The target is CheV, a chemotaxis protein from Campylobacterales, of which the sequence used here may represent a single domain.

Target sequence: MQMYFDTMQKHEDIHASVDYMTRSHLRNVMQLAIFHTSNRQLYAINISKIQSFVIKEEVEMLQSPTKNPYVIGMVNLRGEVISVVDFDLWIGESADMDEKRIIIICNYNQKKIGILVRDILKIEEKQSTELTVPGNKDPKISYVTMVDTESGKRSCIIFDAEKLLFDTHLGTDIGKTTIYDIDTYEMHEKISSNKKVLIAEDSQIVIEKLHQFFTKTDLDYEIYDNGEVLIERIRELGPEPIGLIVTDIEMPVRNGYQVIKFLKSEKEFASIPVLSLTSMTNQGVLDKVRQLGAIDLINKSDLDKLFNYLKTILHKERNL

Starting binder, a 64-residue minibinder: QSVKEEAEEEFEELLKRVAKRTGMDRDEVREIRREFNERVDEVDEEDPHPVILEIMLALIRFLR

Predicted starting complex, target first:
């Protein structure tokens, strides 16, 4: 039996790694929990989405009332009932349930969801240059990277958590119209402006839904799939034609915090309003985006709030 | 509650379960908790979340 202290002492650079990791919101990096499927394929999730890990055998799995094919049940953690997604089922693997031992507890929309996986290999930091966008677009895949294992370097898939939320219907909120329900969203008035809206979002499913949303407006808009390309576009345009920036937070090339910091640290851009649009709304994220100078943090589950901000910010802003 | 406080509660619950399952004595539990607190304090309070998750993983591996 290996003592915990021996494990931590063997990671001599853990103090330096921890210091580097805790400042990652200001760097071009992504901190990943690497996990196995039942077929020992490697996948990863950004740890900013993770609340905790639970051992499946330590909790009672209750039957879910939903009929979603990927939701296998629920667990009760200290009075909170959490739906559990079988990751293997979601990616289309057929696998033995006895091989799945860890539930990753994730925070979305002020709720928790569980993702059942085989095992967690490690937490690892990846530079944005270590992430590749696959040539054949699969909406479940955000990036591919390489991970060192005992058997050598292996490919690892960073899955699109927004696509998982969409497919499982766990990204919804009662009484609100989510970005995922845009097909049924009725926009009762048009917004017009002579200013552009620039958007950064790296999830293909969210980009698709944002196009559907903004197509229902009369606004001139552009969507970019990373923060660096967005910043480059902002510099190219200059401040005058830009009425609003909308940025997701969790992006590897330039994250939303870095986008906000860039805008607010540059005098010529500092007056441009900035909104964050995210699936992860908590007080810590809200405080940080406001501290950096964003107007607000908007949940992707609340299209009415987004629409109202567009109306308030852009209505008559540039009528000379 | 803050994300840090909630994660610390998760650590304590996991530590208790691991200690019970493995028969870990009070001195071992105290030493693990001391190491946890020391490492969390070393991150300048900006965001200890990655450290907390890594320690939780180490505890889970201890059961394997």
């Amino acid at each position: 039996m290996q003592m915990y202290f021996d494990t931590m002492q063997k990671h001599e650079d853990i103090h330096a790694s921890v210091d580097y990791m805790t400042r990652s919101h200001l760097r071009n990096v992504m901190q990943l929990a690497i996990f196995h499927t039942s077929n020992r394929q490697l996948y990863a999730i950004n740890i900013s989405k993770i609340q905790s890990f639970v051992i499946k055998e330590e909790v009672e799995m209750l039957q879910s009332p939903t009929k979603n094919p990927y939701v296998i049940g629920m667990v009760n953690l200290r009075g909170e009932v959490i739906s559990v997604v079988d990751f293997d089922l979601w990616i289309g693997e057929s696998a033995d349930m006895d091989e799945k031992r860890i539930i990753i507890i994730c925070n979305y929309n002020q709720k928790k969801i569980g993702i059942l996986v085989r095992d967690i290999l490690k937490i690892e930091e990846k530079q944005s240059t270590e992430l590749t966008v696959p040539g054949n677009k699969d909406p479940k895949i955000s990036y591919v990277t390489m991970v060192d294992t005992e058997s050598g370097k292996r490919s690892c898939i960073i899955f699109d958590a927004e696509k998982l939320l969409f497919d499982t219907h766990l990204g919804t909120d009662i009484g609100k119209t989510t970005i995922y329900d845009i097909d049924t969203y009725e926009m009762h008035e048009k917004i017009s402006s002579n200013k552009k809206v620039l958007i950064a979002e790296d999830s293909q499913i969210v980009i698709e839904k944002l196009h559907q949303f903004f197509t229902k407006t009369d606004l001139d808009y552009e969507i970019y799939d990373n923060g660096e390309v967005l910043i480059e576009r902002i510099r190219e345009l200059g401040p005058e034609p830009i009425g609003l920036i909308v940025t997701d937070i969790e992006m590897p090339v330039r994250n939303g915090y870095q986008v906000i910091k860039f805008l607010k640290s540059e005098k010529e851009f500092a007056s441009i309003p900035v909104l964050s649009l995210t699936s992860m709304t908590n007080q810590g994220v809200l405080d940080k985006v406001r501290q950096l100078g964003a107007i607000d943090l908007i949940n992707k589950s609340d299209l009415d709030k987004l629409f109202n901000y567009l109306k308030t910010i852009l209505h008559k802003e540039r009528n000379l | 509650q803050s994300v840090k406080e909630e994660a610390e509660e998760e650590f304590e619950e996991l530590l208790k379960r691991v200690a019970k399952r493995t028969g870990m004595d009070r001195d071992e539990v105290r030493e693990i908790r001391r190491e946890f607190n020391e490492r969390v304090d070393e991150v300048d309070e900006e965001d200890p979340h990655p450290v907390i998750l890594e320690i939780m993983l180490a505890l889970i591996r201890f059961l394997r």

The site centres on the target's hydrophobic Ile47, Ile50, Phe53, Ile55, Ile120 and Ile123, which meet the binder's third helix. Charged target residues nearby, including Glu58, Arg78 and Lys112, pair with the first helix. All structures and outcomes below are computational predictions, and none has been tested experimentally. Each mutant is made from, and compared with, the incumbent, the best design so far.

The mutant carrying E10Q and E35L ranks worse than the starting design. Binder Glu10 forms a salt bridge with target Arg78, while binder Glu35 rests against target Met8. Glutamine keeps glutamate's shape without its charge, which may matter, but the mutant cannot be placed reliably and the substitutions cannot be separated.

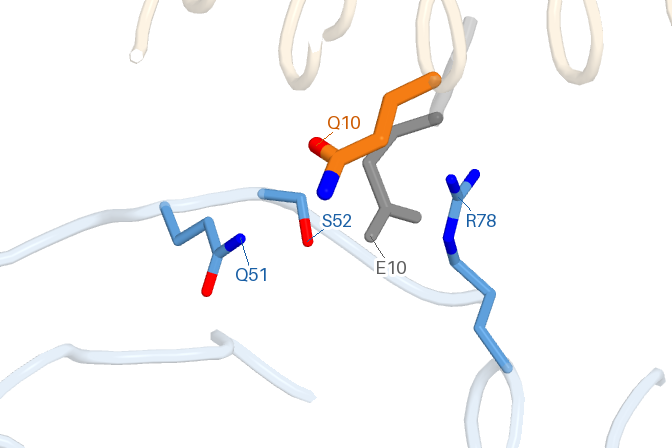
E10Q near target Gln51, Ser52 and Arg78, with the old side chain gray, the new one orange and target residues blue. The close-ups each come from a single predicted structure, whose polar contacts are dashed; the text follows the consensus of the predictions, so the two can differ.

With D47R, the ranking is essentially unchanged, and the incumbent stays. This binder loop residue grazes target Thr22 as aspartate and, in a shifted pose, target Ser48 as arginine. Such marginal contact probably explains why charge reversal is tolerated.

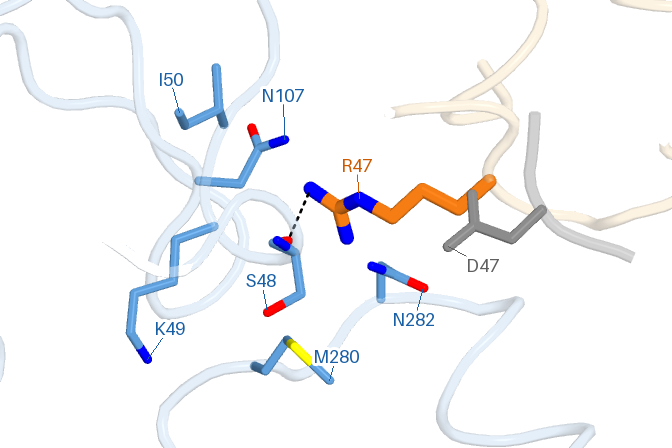
D47R near target Ser48, Lys49 and Ile50, with the old binder overlaid on the new pose.

E54R ranks better and becomes the incumbent. Glu54, in the binder's third helix, simply lies against target Ile123. Arginine retains that contact, reaches target Met21, hydrogen-bonds to target Gln31 and the Ile123 backbone, and forms a salt bridge with target Glu125. A long, positive hydrogen-bond donor appears to suit this spot, although the pose also shifts, exchanging contacts elsewhere.

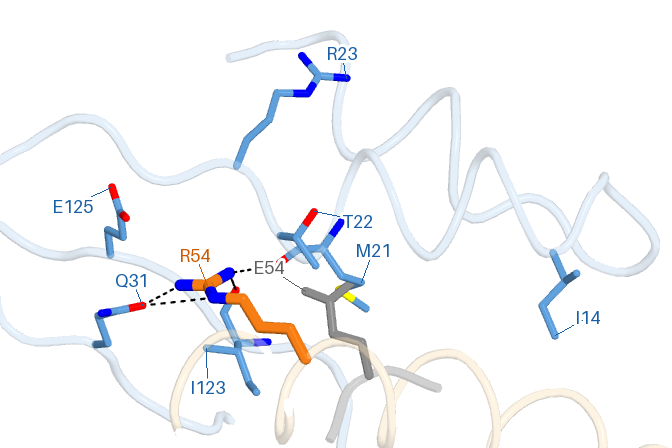
E54R with target Met21, Gln31, Ile123 and Glu125.

Combining E10Y with L53R yields a mutant that ranks far worse. No dependable pose emerges. Binder Leu53 normally sits among target Ile47, Ile50 and Phe53, where burying a charge would be costly, and tyrosine cannot reproduce binder Glu10's salt bridge with target Arg78. Either could account for the decline.

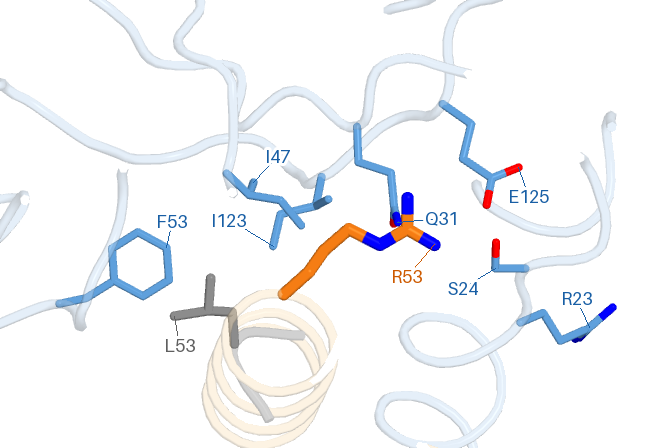
L53R near target Ile47, Phe53 and Ile123, overlaid on the earlier design's pose.

The triple mutant E31K, L53F and R61M also ranks far worse. In the incumbent, binder Glu31 touches target His15, and binder Arg61 hydrogen-bonds to the backbone of target Leu121, which a methionine side chain cannot do. Phenylalanine keeps binder position 53 hydrophobic but may be too bulky. With the mutant's placement uncertain, these explanations remain conjectures.

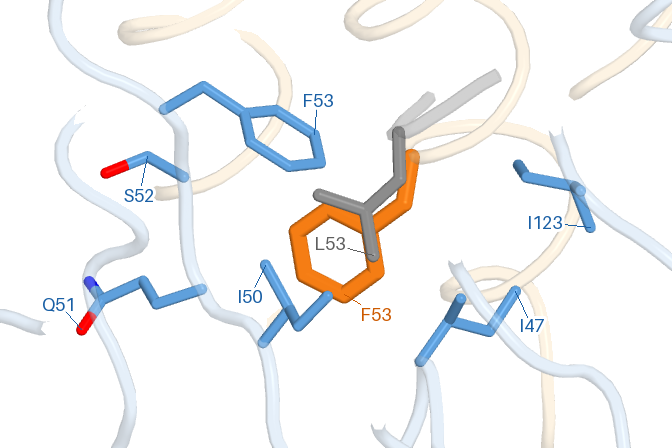
L53F with target Ile47, Ile50 and Phe53.

On its own, I60N ranks worse. Ile60, late in the binder's third helix, leans on target Phe53, whereas asparagine only brushes target Phe53 and Ile55. New contacts from binder Thr22 and Met24 do not compensate, suggesting that this patch prefers a nonpolar partner.

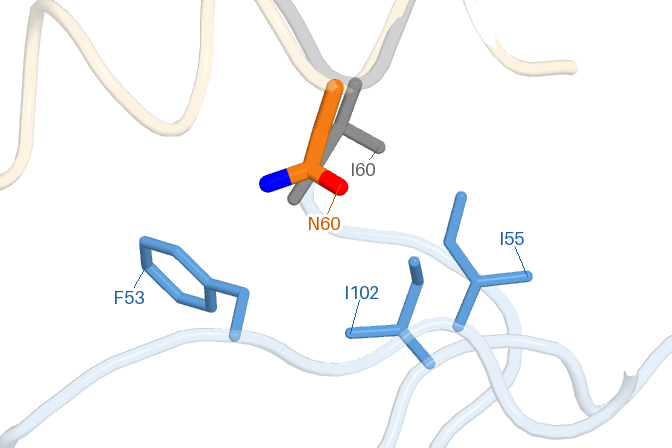
I60N with target Phe53, Ile55 and Ile102.

When E10K accompanies R54L, the design ranks far worse. Lysine puts a positive charge where binder Glu10 pairs with target Arg78. Leucine can supply neither binder Arg54's hydrogen bonds nor its salt bridge with target Glu125. Both changes are plausible liabilities, and the mutant's position on the target is unresolved.

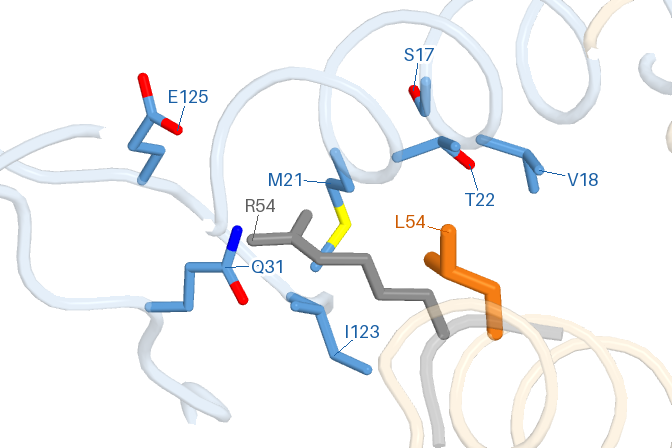
R54L with target Met21, Gln31, Ile123 and Glu125.

E6M and E35A together rank worse. Binder Glu6 gives up its salt bridge with target Lys112, leaving a methionine that skims target Gln51. Binder Glu35 loses its hydrogen bond to target His15, and alanine finds no lasting partner. The bridge from binder Glu13 to target Arg78 disappears too, so the cost may be spread over several polar interactions.

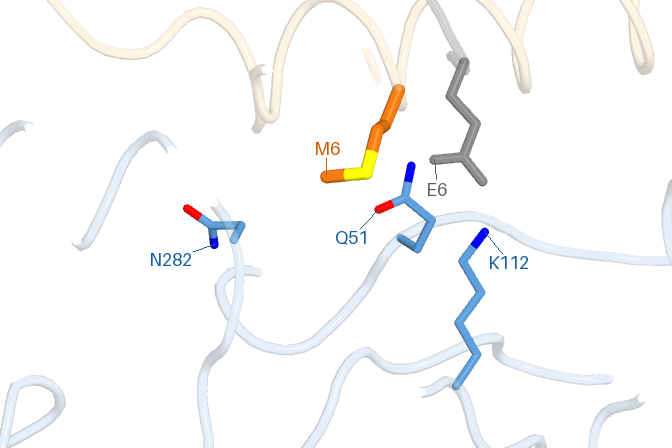
E6M with target Gln51 and Lys112.

The single substitution R39D ranks far worse. Arg39, in the binder's second helix, forms a salt bridge with target Asp19 and hydrogen-bonds to target Thr22. Aspartate is shorter and would face a like charge, a likely reason why the mutant has no trustworthy pose.

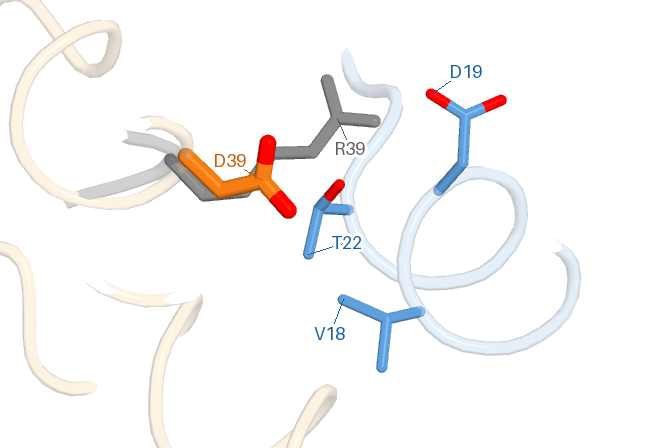
R39D with target Val18, Asp19 and Thr22, overlaid on the earlier design's pose.

Pairing A58M with R61K leaves the ranking about level, and neither is kept. The pose shifts, and binder residue 58 trades target Ser17 and Val18 for Ile14. Binder Lys61 preserves the hydrogen bond to the backbone of target Leu121 and adds one to that of Ile120, but binder Arg54 loses its bridge to target Glu125. Gains and losses seem to cancel.

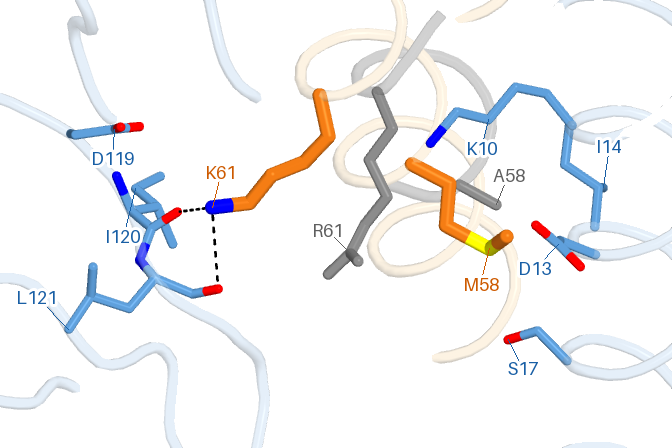
A58M and R61K with target Ile14, Ser17, Ile120 and Leu121.

A mutant bearing E6R, E31M and E46Q ranks far worse. Binder Glu46 has no persistent target contact, Glu31 lies against target His15, and Glu6 pairs with target Lys112. Repulsion between arginine and that lysine is the most obvious suspect, though no reliable pose is available to support it.

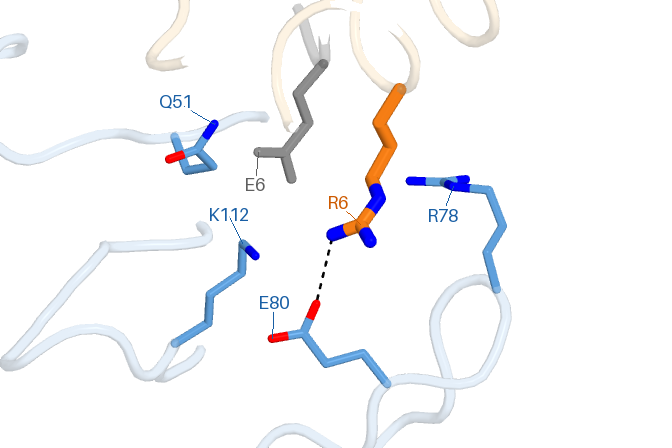
E6R near target Gln51, Arg78 and Lys112.

R17S with L57I ranks far better, and both pass into the incumbent. Binder Ser17 still touches target Glu58 but lacks arginine's salt bridge. Binder Ile57 keeps leucine's contacts with target Ile120, Lys122 and Ile123 while exchanging Met21 for Phe53. As the pose shifts, binder Glu10 hydrogen-bonds to target Gln51 and binder Leu14 meets target Ile55, while the bridges from binder Glu13 and Arg39 lapse. Better seating on the target's strands may outweigh the lost charge pairs, but neither substitution can be credited alone.

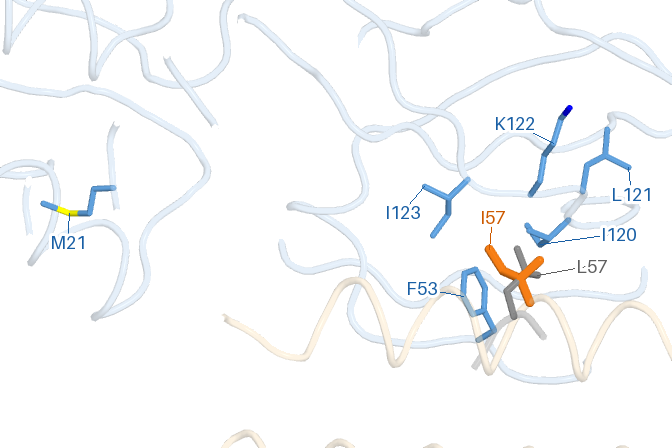
L57I with target Met21, Phe53, Ile120, Lys122 and Ile123.

Against this incumbent, H49L with R54I ranks far worse. Binder His49 and Arg54 hydrogen-bond to the backbones of target Ile50 and Ile123, respectively. Aliphatic side chains can make neither bond, and the mutant's placement becomes uncertain, consistent with these polar contacts helping to position the third helix.

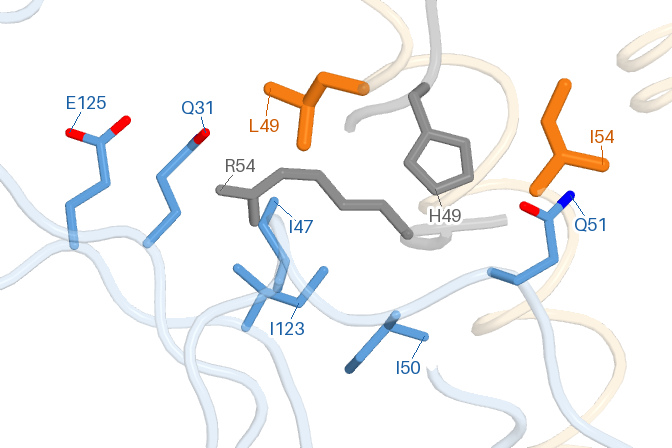
H49L and R54I with target Ile50, Gln51 and Ile123, overlaid on the earlier design's pose.

The combination of E38R, E42Q and F62M ranks better and takes over as incumbent. None of the three outgoing binder residues holds a steady target contact. Arg38 likewise has none, and Gln42 only grazes target Ile14, but Met62 settles against target Met1 and Tyr4, while binder Ala58 gains target Met8. Added nonpolar contact is a reasonable explanation, although methionine's share is not isolated.

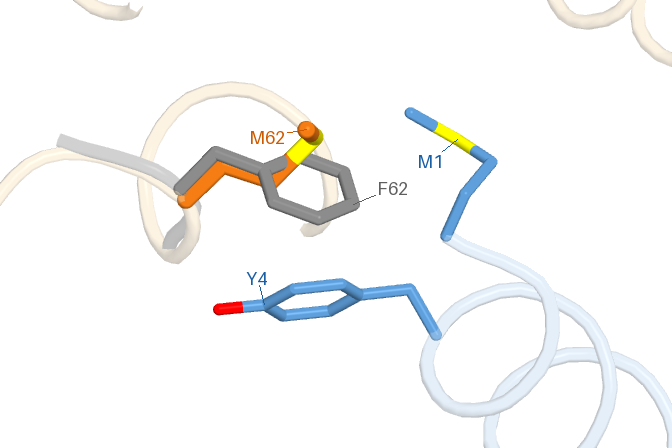
F62M with target Met1 and Tyr4, with the old binder overlaid on the new pose.

Introducing E10I and I60E gives a design that ranks far worse. Binder Ile10 retains contact with target Ser52 but forfeits glutamate's hydrogen bond to Gln51 and salt bridges with Arg78 and Lys112. Binder Glu60 gains a bridge to target Arg101, yet brings charge against hydrophobic Phe53, Ile55 and Ile102. In the shifted pose, binder Glu9 and Glu13 pair with target Arg78, apparently without repaying the losses.

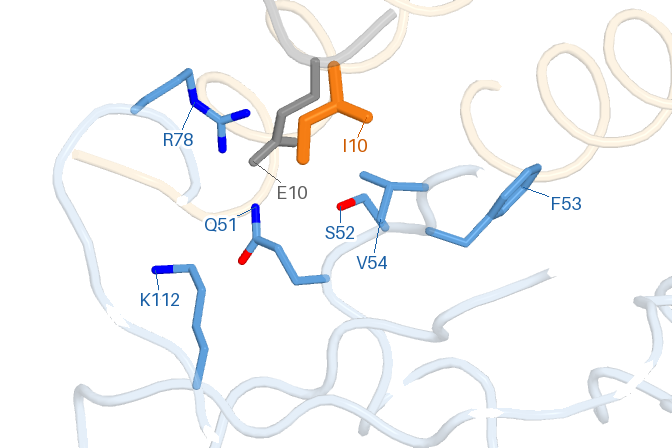
E10I with target Gln51, Ser52, Arg78 and Lys112.

The best design overall carries R17S, E38R, E42Q, E54R, L57I and F62M. It ranks far better than the start, and its interface is predicted with confidence.

Final binder: QSVKEEAEEEFEELLKSVAKRTGMDRDEVREIRREFNRRVDQVDEEDPHPVILRIMIALIRMLR

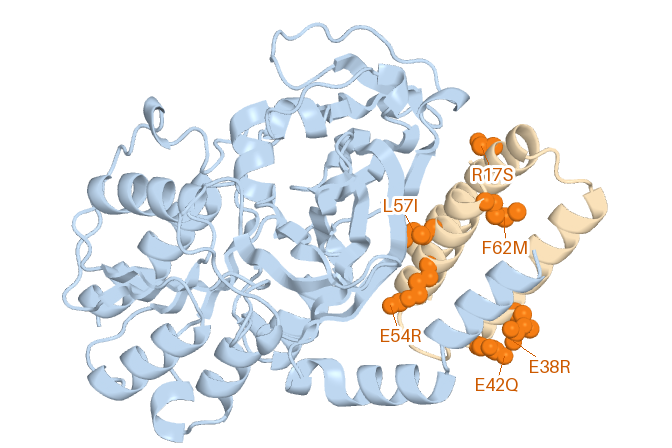
The final complex, with the target pale blue, the binder pale orange and side chains that differ from the start shown as orange spheres.

The predictions favor a binder whose third helix covers the target's hydrophobic strands with aliphatic side chains: Leu53 against target Ile47, Ile50 and Phe53, Ile57 against target Phe53, Ile120 and Ile123, and Ile60 against target Phe53 and Ile102. Binder Ala58 and Met62 extend this surface toward the start of the target chain.

Around that core, the preferred pattern is polar. Glutamates at binder positions 6 and 10 meet target Lys112, with Glu10 also reaching Arg78, while binder Lys20 and Arg21 pair with target Glu58. Binder His49 hydrogen-bonds to the target backbone. Arginine suits binder positions 39 and 54, though their partners vary with the pose: in the final model, Arg39 bonds to the backbone of target Phe5 and Arg54 pairs with target Glu12.

The predictions disfavor a polar residue at binder position 60 and aspartate at 39. On the weaker evidence of combined substitutions, they also discourage removing the negative charge at 6 or 10, placing a charged or bulkier residue at 53, and making 49 or 54 aliphatic.